# Reshaping a nanobody against a SinR family protein

The target, a bacterial SinR family protein: MKTVYILFYSNSLGTREEVRDYLDSLSEVLHWRYDLTNVFYLISSENADTLAKLIHQFSPKGRFLITEFSKQNNQGWLPKETWEFLNEKVYSDDYIYEK

The starting nanobody: QVQLQESGGGLVAAGGSLRLSCAASGNLDGLFYMGWYRQAPGKERELVASIIRSGVTRYADSVKGRFTISRDNAKNTVYLAMASLKPEDTAVYYCAARVRKSSDDDPLESDRYDYWGQGTQVTVSS

Co-folded model of the target and the binder:
Amino acid sequence: MKTVYILFYSNSLGTREEVRDYLDSLSEVLHWRYDLTNVFYLISSENADTLAKLIHQFSPKGRFLITEFSKQNNQGWLPKETWEFLNEKVYSDDYIYEK
Amino acid sequence: QVQLQESGGGLVAAGGSLRLSCAASGNLDGLFYMGWYRQAPGKERELVASIIRSGVTRYADSVKGRFTISRDNAKNTVYLAMASLKPEDTAVYYCAARVRKSSDDDPLESDRYDYWGQGTQVTVSS
């Protein structure tokens, strides 16, 4: 099952470019996007514990929080393309095995 | 715009070693990822090892401790040192590279371009 996550990170985790390159190298991260400072949106079939382990291995001294995006209760002022990402309208059938 | 040339494959006895090379050429602006994948007959292609611009590496569980990926940035070349080879490692090994165009405030995943080499055969005899 695909789940949308929000990753909040401190500068101690890395630069945006470093974090982006690492996330984009992970098969566990199916899709990613960003537009806010120190925030990534992620789509993954893994749970938060697994994703947190991978992010911790990248930068053991870095601080971060990863949480599931709540589709039931959210609001913001974001680009349309980001809302399409958060609602899974763009990537619903990429490399995902369905059951 | 990116060409990848693999070399170093061949036939080797079980327990032996090989070193694969992949040289990248062309327009390498934005190159941030190089990796090795393999595909055995009748099986899906799988990641073997990868290295990103920052130097962070990843390995498939099946090769950890036996294979080492390394990079020569001056030559835009990555290497896969394979030791303690097993018949199960028999496959065509492909080099992959990922390039990202210049970013802006709202970079898209579609700004990534993936390139593949033609593959090199590794055969491990028992």
């Amino acid at each position: 099952m695909k789940t949308v996550y929000i990753l909040f990170y401190s500068n101690s985790l890395g630069t945006r470019e470093e974090v982006r390159d690492y996330l984009d190298s992970l098969s566990e991260v199916l899709h990613w996007r960003y537009d806010l400072t120190n925030v990534f949106y992620l789509i993954s079939s893994e749970n938060a514990d697994t994703l947190a382990k991978l992010i911790h291995q990248f930068s053991p001294k870095g601080r971060f929080l990863i949480t599931e995006f709540s589709k039931q209760n959210n609001q913001g002022w974001l680009p349309k393309e980001t809302w399409e990402f958060l609602n899974e309208k763009v990537y619903s059938d990429d490399y995902i095995y369905e059951k | 715009q990116v060409q990848l040339q693999e070399s170093g494959g061949g036939l080797v006895a079980a327990g032996g070693s090989l070193r694969l090379s992949c040289a990248a050429s062309g327009n390498l602006d934005g190159l941030f990822y190089m990796g090795w994948y393999r595909q055995a007959p009748g099986k899906e292609r799988e990641l073997v090892a990868s290295i990103i611009r920052s130097g962070v590496t990843r390995y498939a569980d099946s090769v950890k401790g036996r294979f080492t990926i390394s990079r020569d940035n001056a030559k835009n070349t990555v290497y896969l040192a394979m030791a303690s080879l097993k018949p199960e490692d028999t496959a065509v090994y492909y080099c992959a590279a990922r390039v990202r165009k210049s970013s802006d405030d709202d970079p898209l995943e579609s700004d990534r371009y993936d390139y593949w080499g033609q593959g090199t055969q590794v055969t491990v005899s028992s």

The starting site centres on an acidic target helix carrying Asp21 and Asp24, with Tyr22 and Phe58 forming an aromatic patch alongside. The binder's CDR1 lies against the helix, CDR2 covers the patch, and CDR3 brings arginines to the aspartates.

Numbering is sequential along each chain, and all substitutions are in the binder. Structures and outcomes alike are computed rather than measured, and may be mistaken. The best design so far is the reference.

## Variant 1

Tyrosines replace Arg53 and Arg58, leucine replaces Pro107, and valine replaces Leu108. Arg58 pairs with target Glu28 and Pro107 rests on target Tyr34; the others make glancing contacts.

This variant should bind less tightly than the starting reference. No reliable pose emerges, so the lost salt bridge is only a suspect.

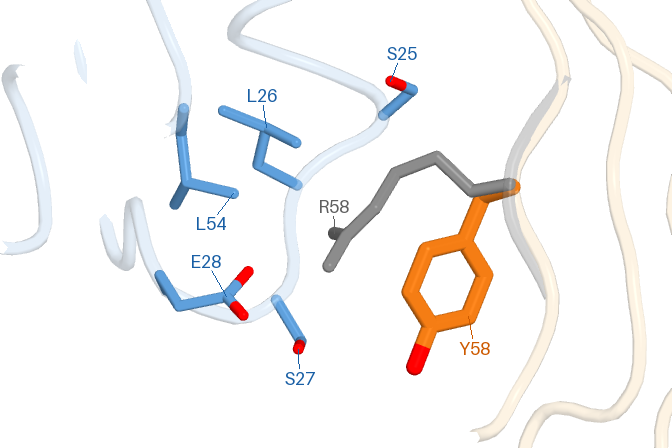
Tyrosine (orange) in place of Arg58 (gray), overlaid on the reference pose near target Leu26 and Glu28 (blue). Throughout, dashed lines are the polar contacts of just the one model drawn; some don't hold up in repeat predictions, and the text doesn't count them.

## Variant 2

Glutamine in place of Arg58, the partner of target Glu28, accompanies lysine for Arg53 and glutamate for Asp106, both peripheral.

The predicted hold loosens, and the pose is uncertain. Only the glutamine alters charge, which again suggests that the salt bridge matters.

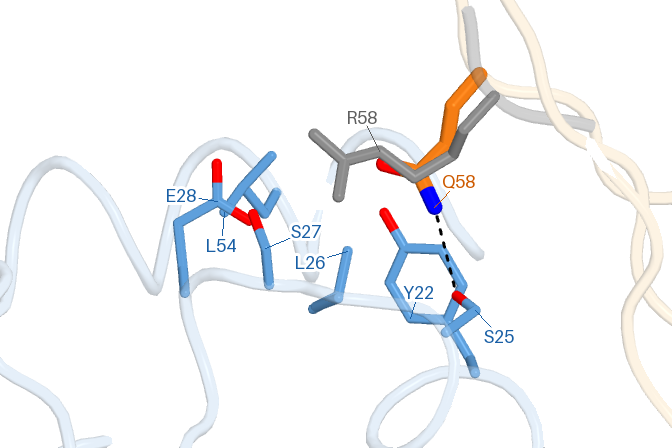
Glutamine in place of Arg58, near target Leu26 and Glu28.

## Variant 3

Glutamate replaces Arg100, which bridges to target Asp21 and Asp24. Isoleucines replace the lightly engaged Asp106 and Glu109.

The modelled interface is plausibly less stable, with no dependable geometry. A carboxylate facing two aspartates would probably be repelled.

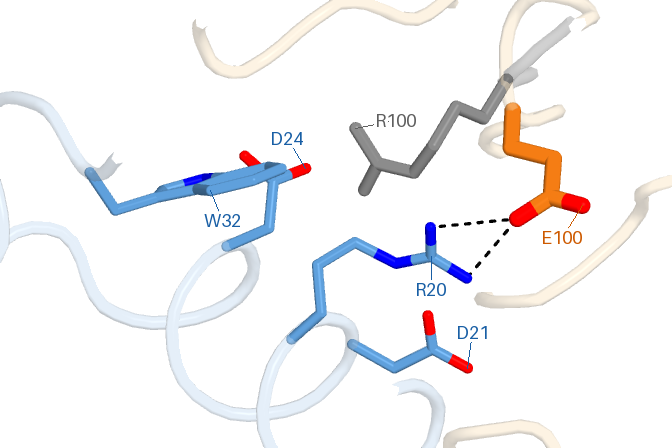
Glutamate in place of Arg100, near target Arg20, Asp21 and Asp24.

## Variant 4

Tyrosine replaces Phe32 and glycine replaces Arg100, both contacts of target Asp21 and Asp24. Leucine replaces Val56 on the aromatic patch.

This variant should bind more weakly than the reference. Its placement is unresolved, though glycine necessarily gives up the arginine's salt bridges.

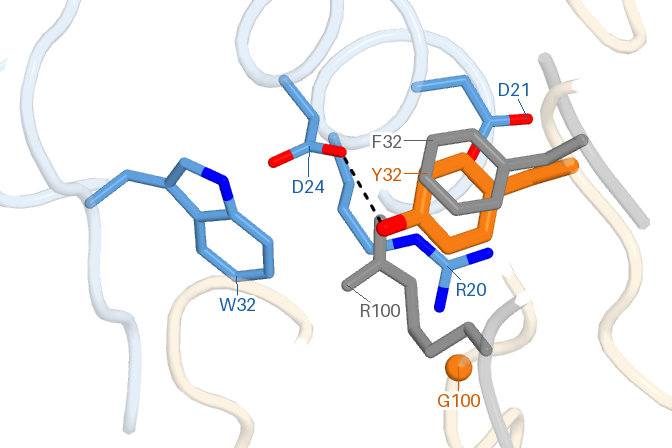
Tyrosine in place of Phe32 and glycine in place of Arg100, near target Asp21 and Asp24.

## Variant 5

Tryptophan replaces Arg100 and tyrosine replaces Arg112; both arginines pair with target Asp24. Arginine replaces Ser103, which lacks a steady contact.

The computed grip loosens, leaving no clear pose. Removing both cationic partners of Asp24 may leave its charge poorly compensated.

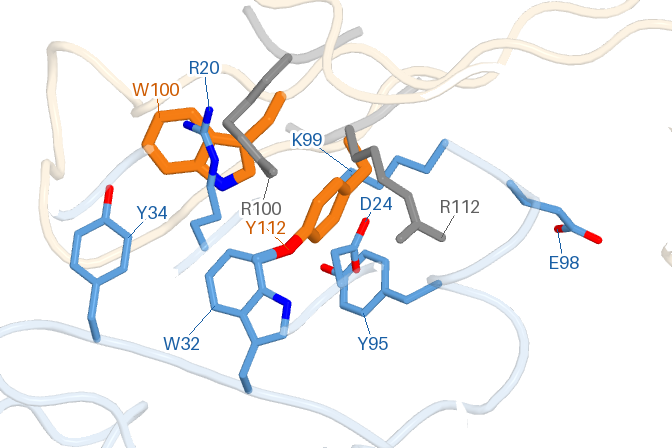
Tryptophan in place of Arg100 and tyrosine in place of Arg112, near target Arg20 and Asp24.

## Variant 6

Tyrosine replaces Ile52, which leans on target Tyr22. At the margin, tyrosine replaces Asp106 and isoleucines replace Leu108 and Glu109.

The interface is expected to be less stable. A ring at 52 might crowd the helix, but there is no trustworthy pose to check.

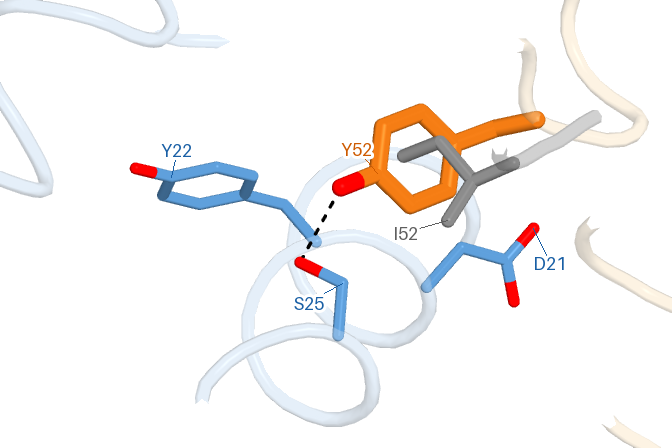
Tyrosine in place of Ile52, near target Asp21, Tyr22 and Ser25.

## Variant 7

Histidine replaces Tyr33, threonine replaces Ile52, and lysine replaces Arg53. The originals meet target Ser25, Tyr22 and, faintly, Asp21, respectively.

This variant should bind less tightly. It finds no convincing pose; smaller, more polar side chains at 33 and 52 may pack less well.

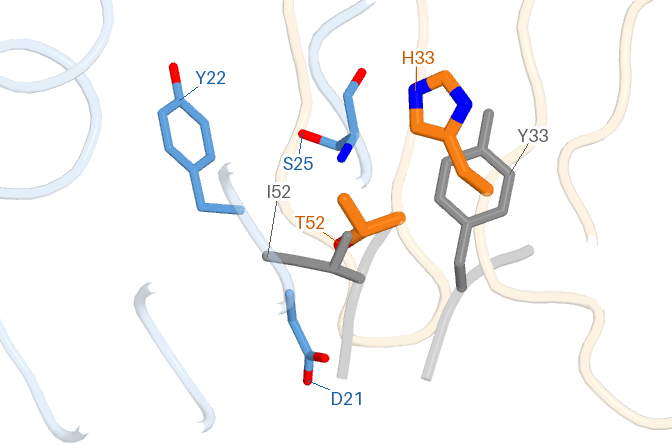
Threonine in place of Ile52 and histidine in place of Tyr33, near target Tyr22 and Ser25.

## Variant 8

Arginine replaces Phe32, which lies against the helix aspartates, and isoleucine replaces Arg58, the partner of target Glu28. Peripherally, lysine replaces Arg53 and tryptophan replaces Glu109.

The predicted hold slackens. Without a settled pose the cause is unclear, and the starting design remains the reference.

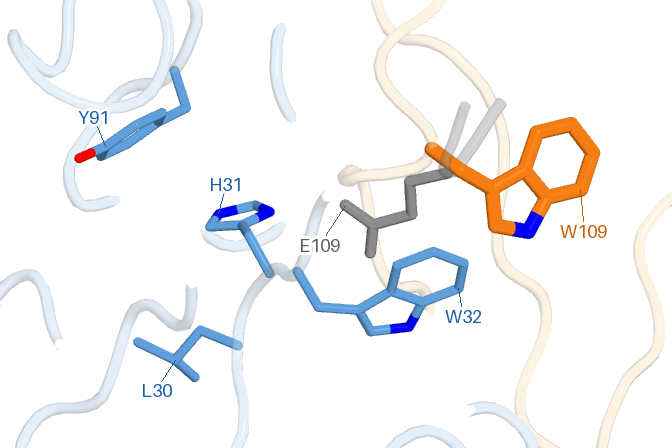
Tryptophan in place of Glu109, near target His31, Trp32 and Tyr91.

## Variant 9

CDR3 takes lysine in place of Leu108, arginine in place of Ser110, and tyrosine in place of Arg112. Leu108 grazes target Trp32 and Arg33, Ser110 has no steady partner, and Arg112 pairs with target Asp24.

The modelled interface is plausibly far more stable, and this becomes the reference. Arg110 takes over the Asp24 salt bridge, lies against target Trp32, and hydrogen-bonds to the target backbone at Leu23, Val29 and Leu30. Lys108 pairs backbone to backbone with target Tyr34, despite the like charge of target Arg16 nearby, while Tyr112 rests against Asp24.

Arginine's reach and multiple hydrogen-bond donors probably suit this cluster of oxygens, though no substitution is isolated. Variant 5 also carries Tyr112, but without arginine at 100 or 110.

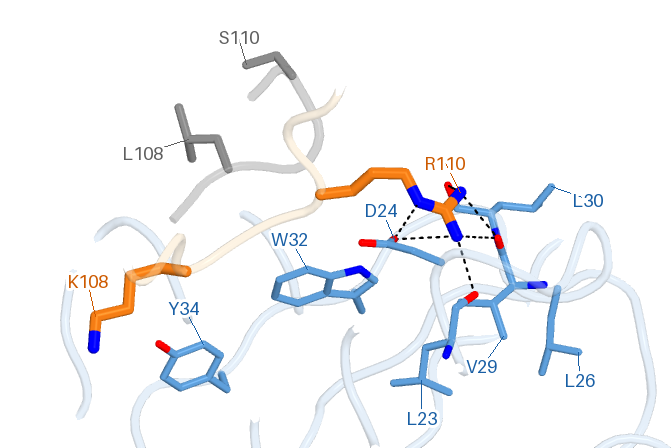
Arginine in place of Ser110 and lysine in place of Leu108, near target Asp24, Trp32 and Tyr34, with the old binder overlaid on the new pose.

## Variant 10

Tyrosine replaces Phe32, arginine replaces Tyr33, phenylalanine replaces Ile52, and asparagine replaces Tyr112. Together the originals cover target Asp21, Tyr22, Asp24 and Ser25.

This variant should bind far less tightly than the new reference. No credible pose remains, perhaps because so much packing against the helix changes at once.

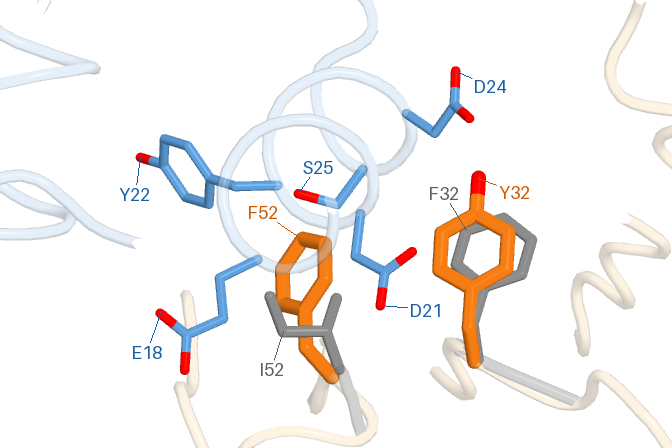
Phenylalanine in place of Ile52 and tyrosine in place of Phe32, overlaid on the reference pose near target Asp21 and Tyr22.

## Variant 11

Leucine replaces Pro107, which touches target Arg20 and Tyr34. Arginine replaces Lys101, histidine replaces Asp111, and glycine replaces Asp114, all at positions without steady contacts.

The predicted hold tightens, and all four substitutions join the reference. The pose shifts: His111 meets target Tyr95, while Gly114 and Arg110 form main-chain hydrogen bonds with target Tyr97 and Trp32, respectively. Leu107 only brushes Tyr34, binder Asp106 loses its bonds to that residue, and Arg101 stays free. Shedding two carboxylates may ease CDR3's approach to the target's acidic C-terminal segment.

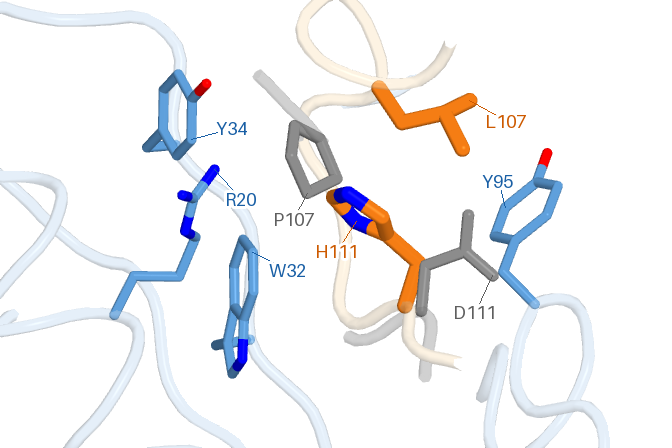
Leucine in place of Pro107 and histidine in place of Asp111, near target Tyr34 and Tyr95.

## Variant 12

Tryptophan replaces Phe32 over the helix, and serine replaces Arg58 opposite target Glu28. Methionine replaces Tyr112, which contacts target Asp24 and Ile96, and asparagine replaces Tyr113, which contacts target Tyr97.

The interface is expected to be much less stable. The pose is indeterminate, but losing a salt bridge and two rings could account for the decline.

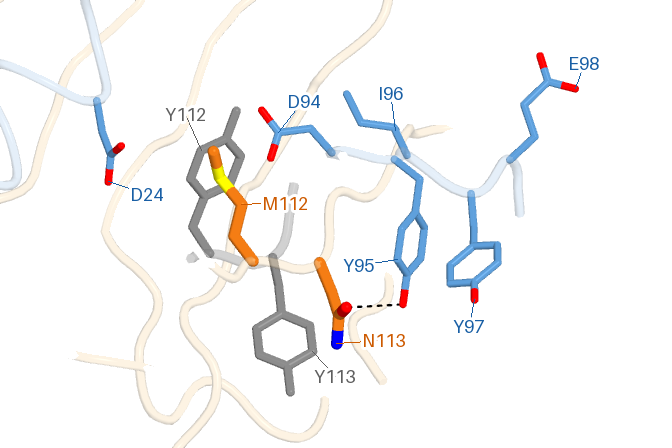
Methionine in place of Tyr112 and asparagine in place of Tyr113, near target Ile96 and Tyr97.

## Variant 13

Leucine replaces Ile52, phenylalanine replaces Arg58, and aspartate replaces Tyr113. Ile52 touches target Asp21 and Tyr22, Arg58 bonds to target Glu28 and the Ser25 backbone, and Tyr113 lies on target Tyr97.

This variant should bind far more weakly. Leu52 and Phe58 both reach the target's Phe58, Asp113 meets target Lys99, and binder Val56 leaves target Tyr22. The new packing apparently cannot repay the lost polar bonds and aromatic contact.

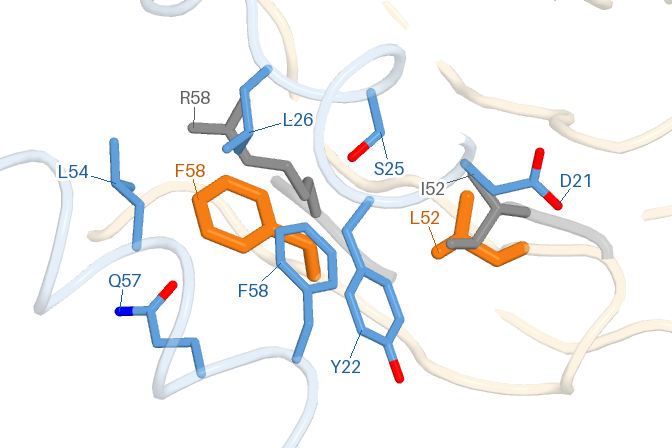
Phenylalanine in place of Arg58 and leucine in place of Ile52, near target Tyr22, Gln57 and Phe58.

## Variant 14

Tyrosine replaces Phe32, serine replaces Arg53, and aspartates replace Ser54 and Tyr112. In the reference, Arg53 pairs with target Asp21, both rings touch target Asp24, and Ser54 is free.

The computed hold loosens sharply, with no secure pose. Added negative charge facing an acidic helix is a likely cause.

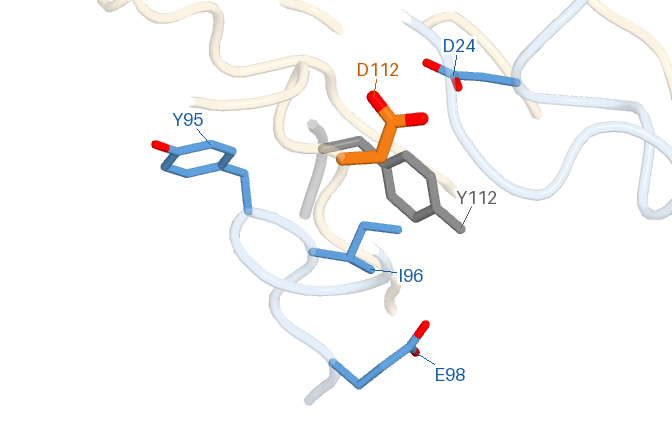
Aspartate in place of Tyr112, overlaid on the reference pose near target Asp24 and Ile96.

## Variant 15

Proline replaces the unengaged Ser54, and arginine replaces Glu109, which pairs with target Arg33. Glycine replaces Tyr112 and leucine replaces Tyr113, contacts of target Ile96 and Tyr97.

The modelled interface is plausibly far less stable. Arg109 reaches target Asp93 but sits beside the positive Arg33. Gly112 and Leu113 both engage target Ile96, while Gly114 loses its bond to target Tyr97. Repulsion and rearranged backbone pairing may both contribute.

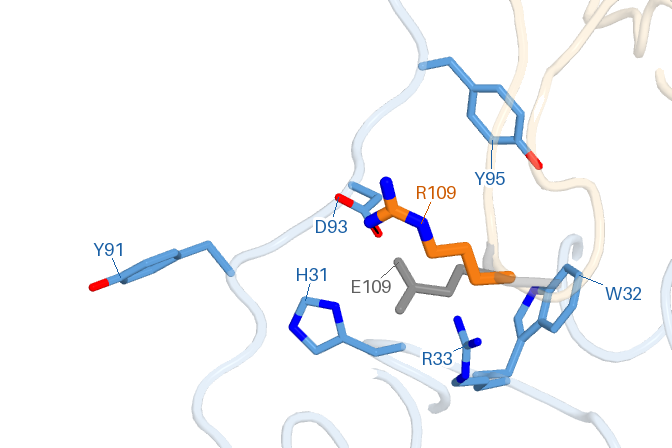
Arginine in place of Glu109, near target Arg33 and Asp93.

## Variant 16

Tyrosine replaces Phe32 and valine replaces Ile52, both on the helix. Threonine replaces Glu109, which contacts target His31, Arg33 and Tyr91.

This variant should bind much less tightly, and its pose is unresolved. Threonine cannot keep the Arg33 salt bridge, although Tyr32, present only in variants that fare worse, is also suspect.

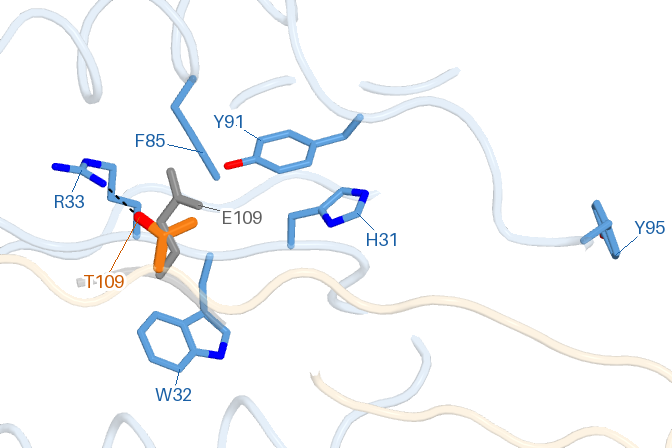
Threonine in place of Glu109, near target His31, Arg33 and Tyr91.

## What this target wants

The best design is variant 11, which includes the substitutions of variant 9: QVQLQESGGGLVAAGGSLRLSCAASGNLDGLFYMGWYRQAPGKERELVASIIRSGVTRYADSVKGRFTISRDNAKNTVYLAMASLKPEDTAVYYCAARVRRSSDDDLKERHYYGYWGQGTQVTVSS

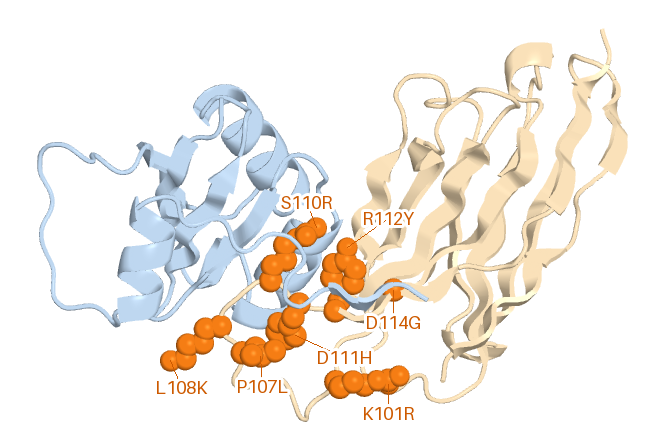
The final complex, with the target pale blue, the binder pale orange, and side chains changed from the start as orange spheres.

Its predicted binding is far stronger than the starting design's, with moderate confidence in the interface. Because substitutions come in groups, individual preferences are inferences.

The predictions favor binder arginines at 53, 100 and 110 around target Asp21 and Asp24, another at 58 for target Glu28, and glutamate at 109 for target Arg33. They favor keeping binder Phe32, Tyr33, Ile52 and Val56 against the helix and aromatic patch. Along the target's C-terminal segment they prefer rings at binder positions 111 to 113 followed by glycine, with main-chain bonds from 108, 110 and 114 securing CDR3.

They disfavor acidic side chains facing the helix aspartates, salt bridges removed without replacement, and loss of the tyrosine rings at 112 and 113.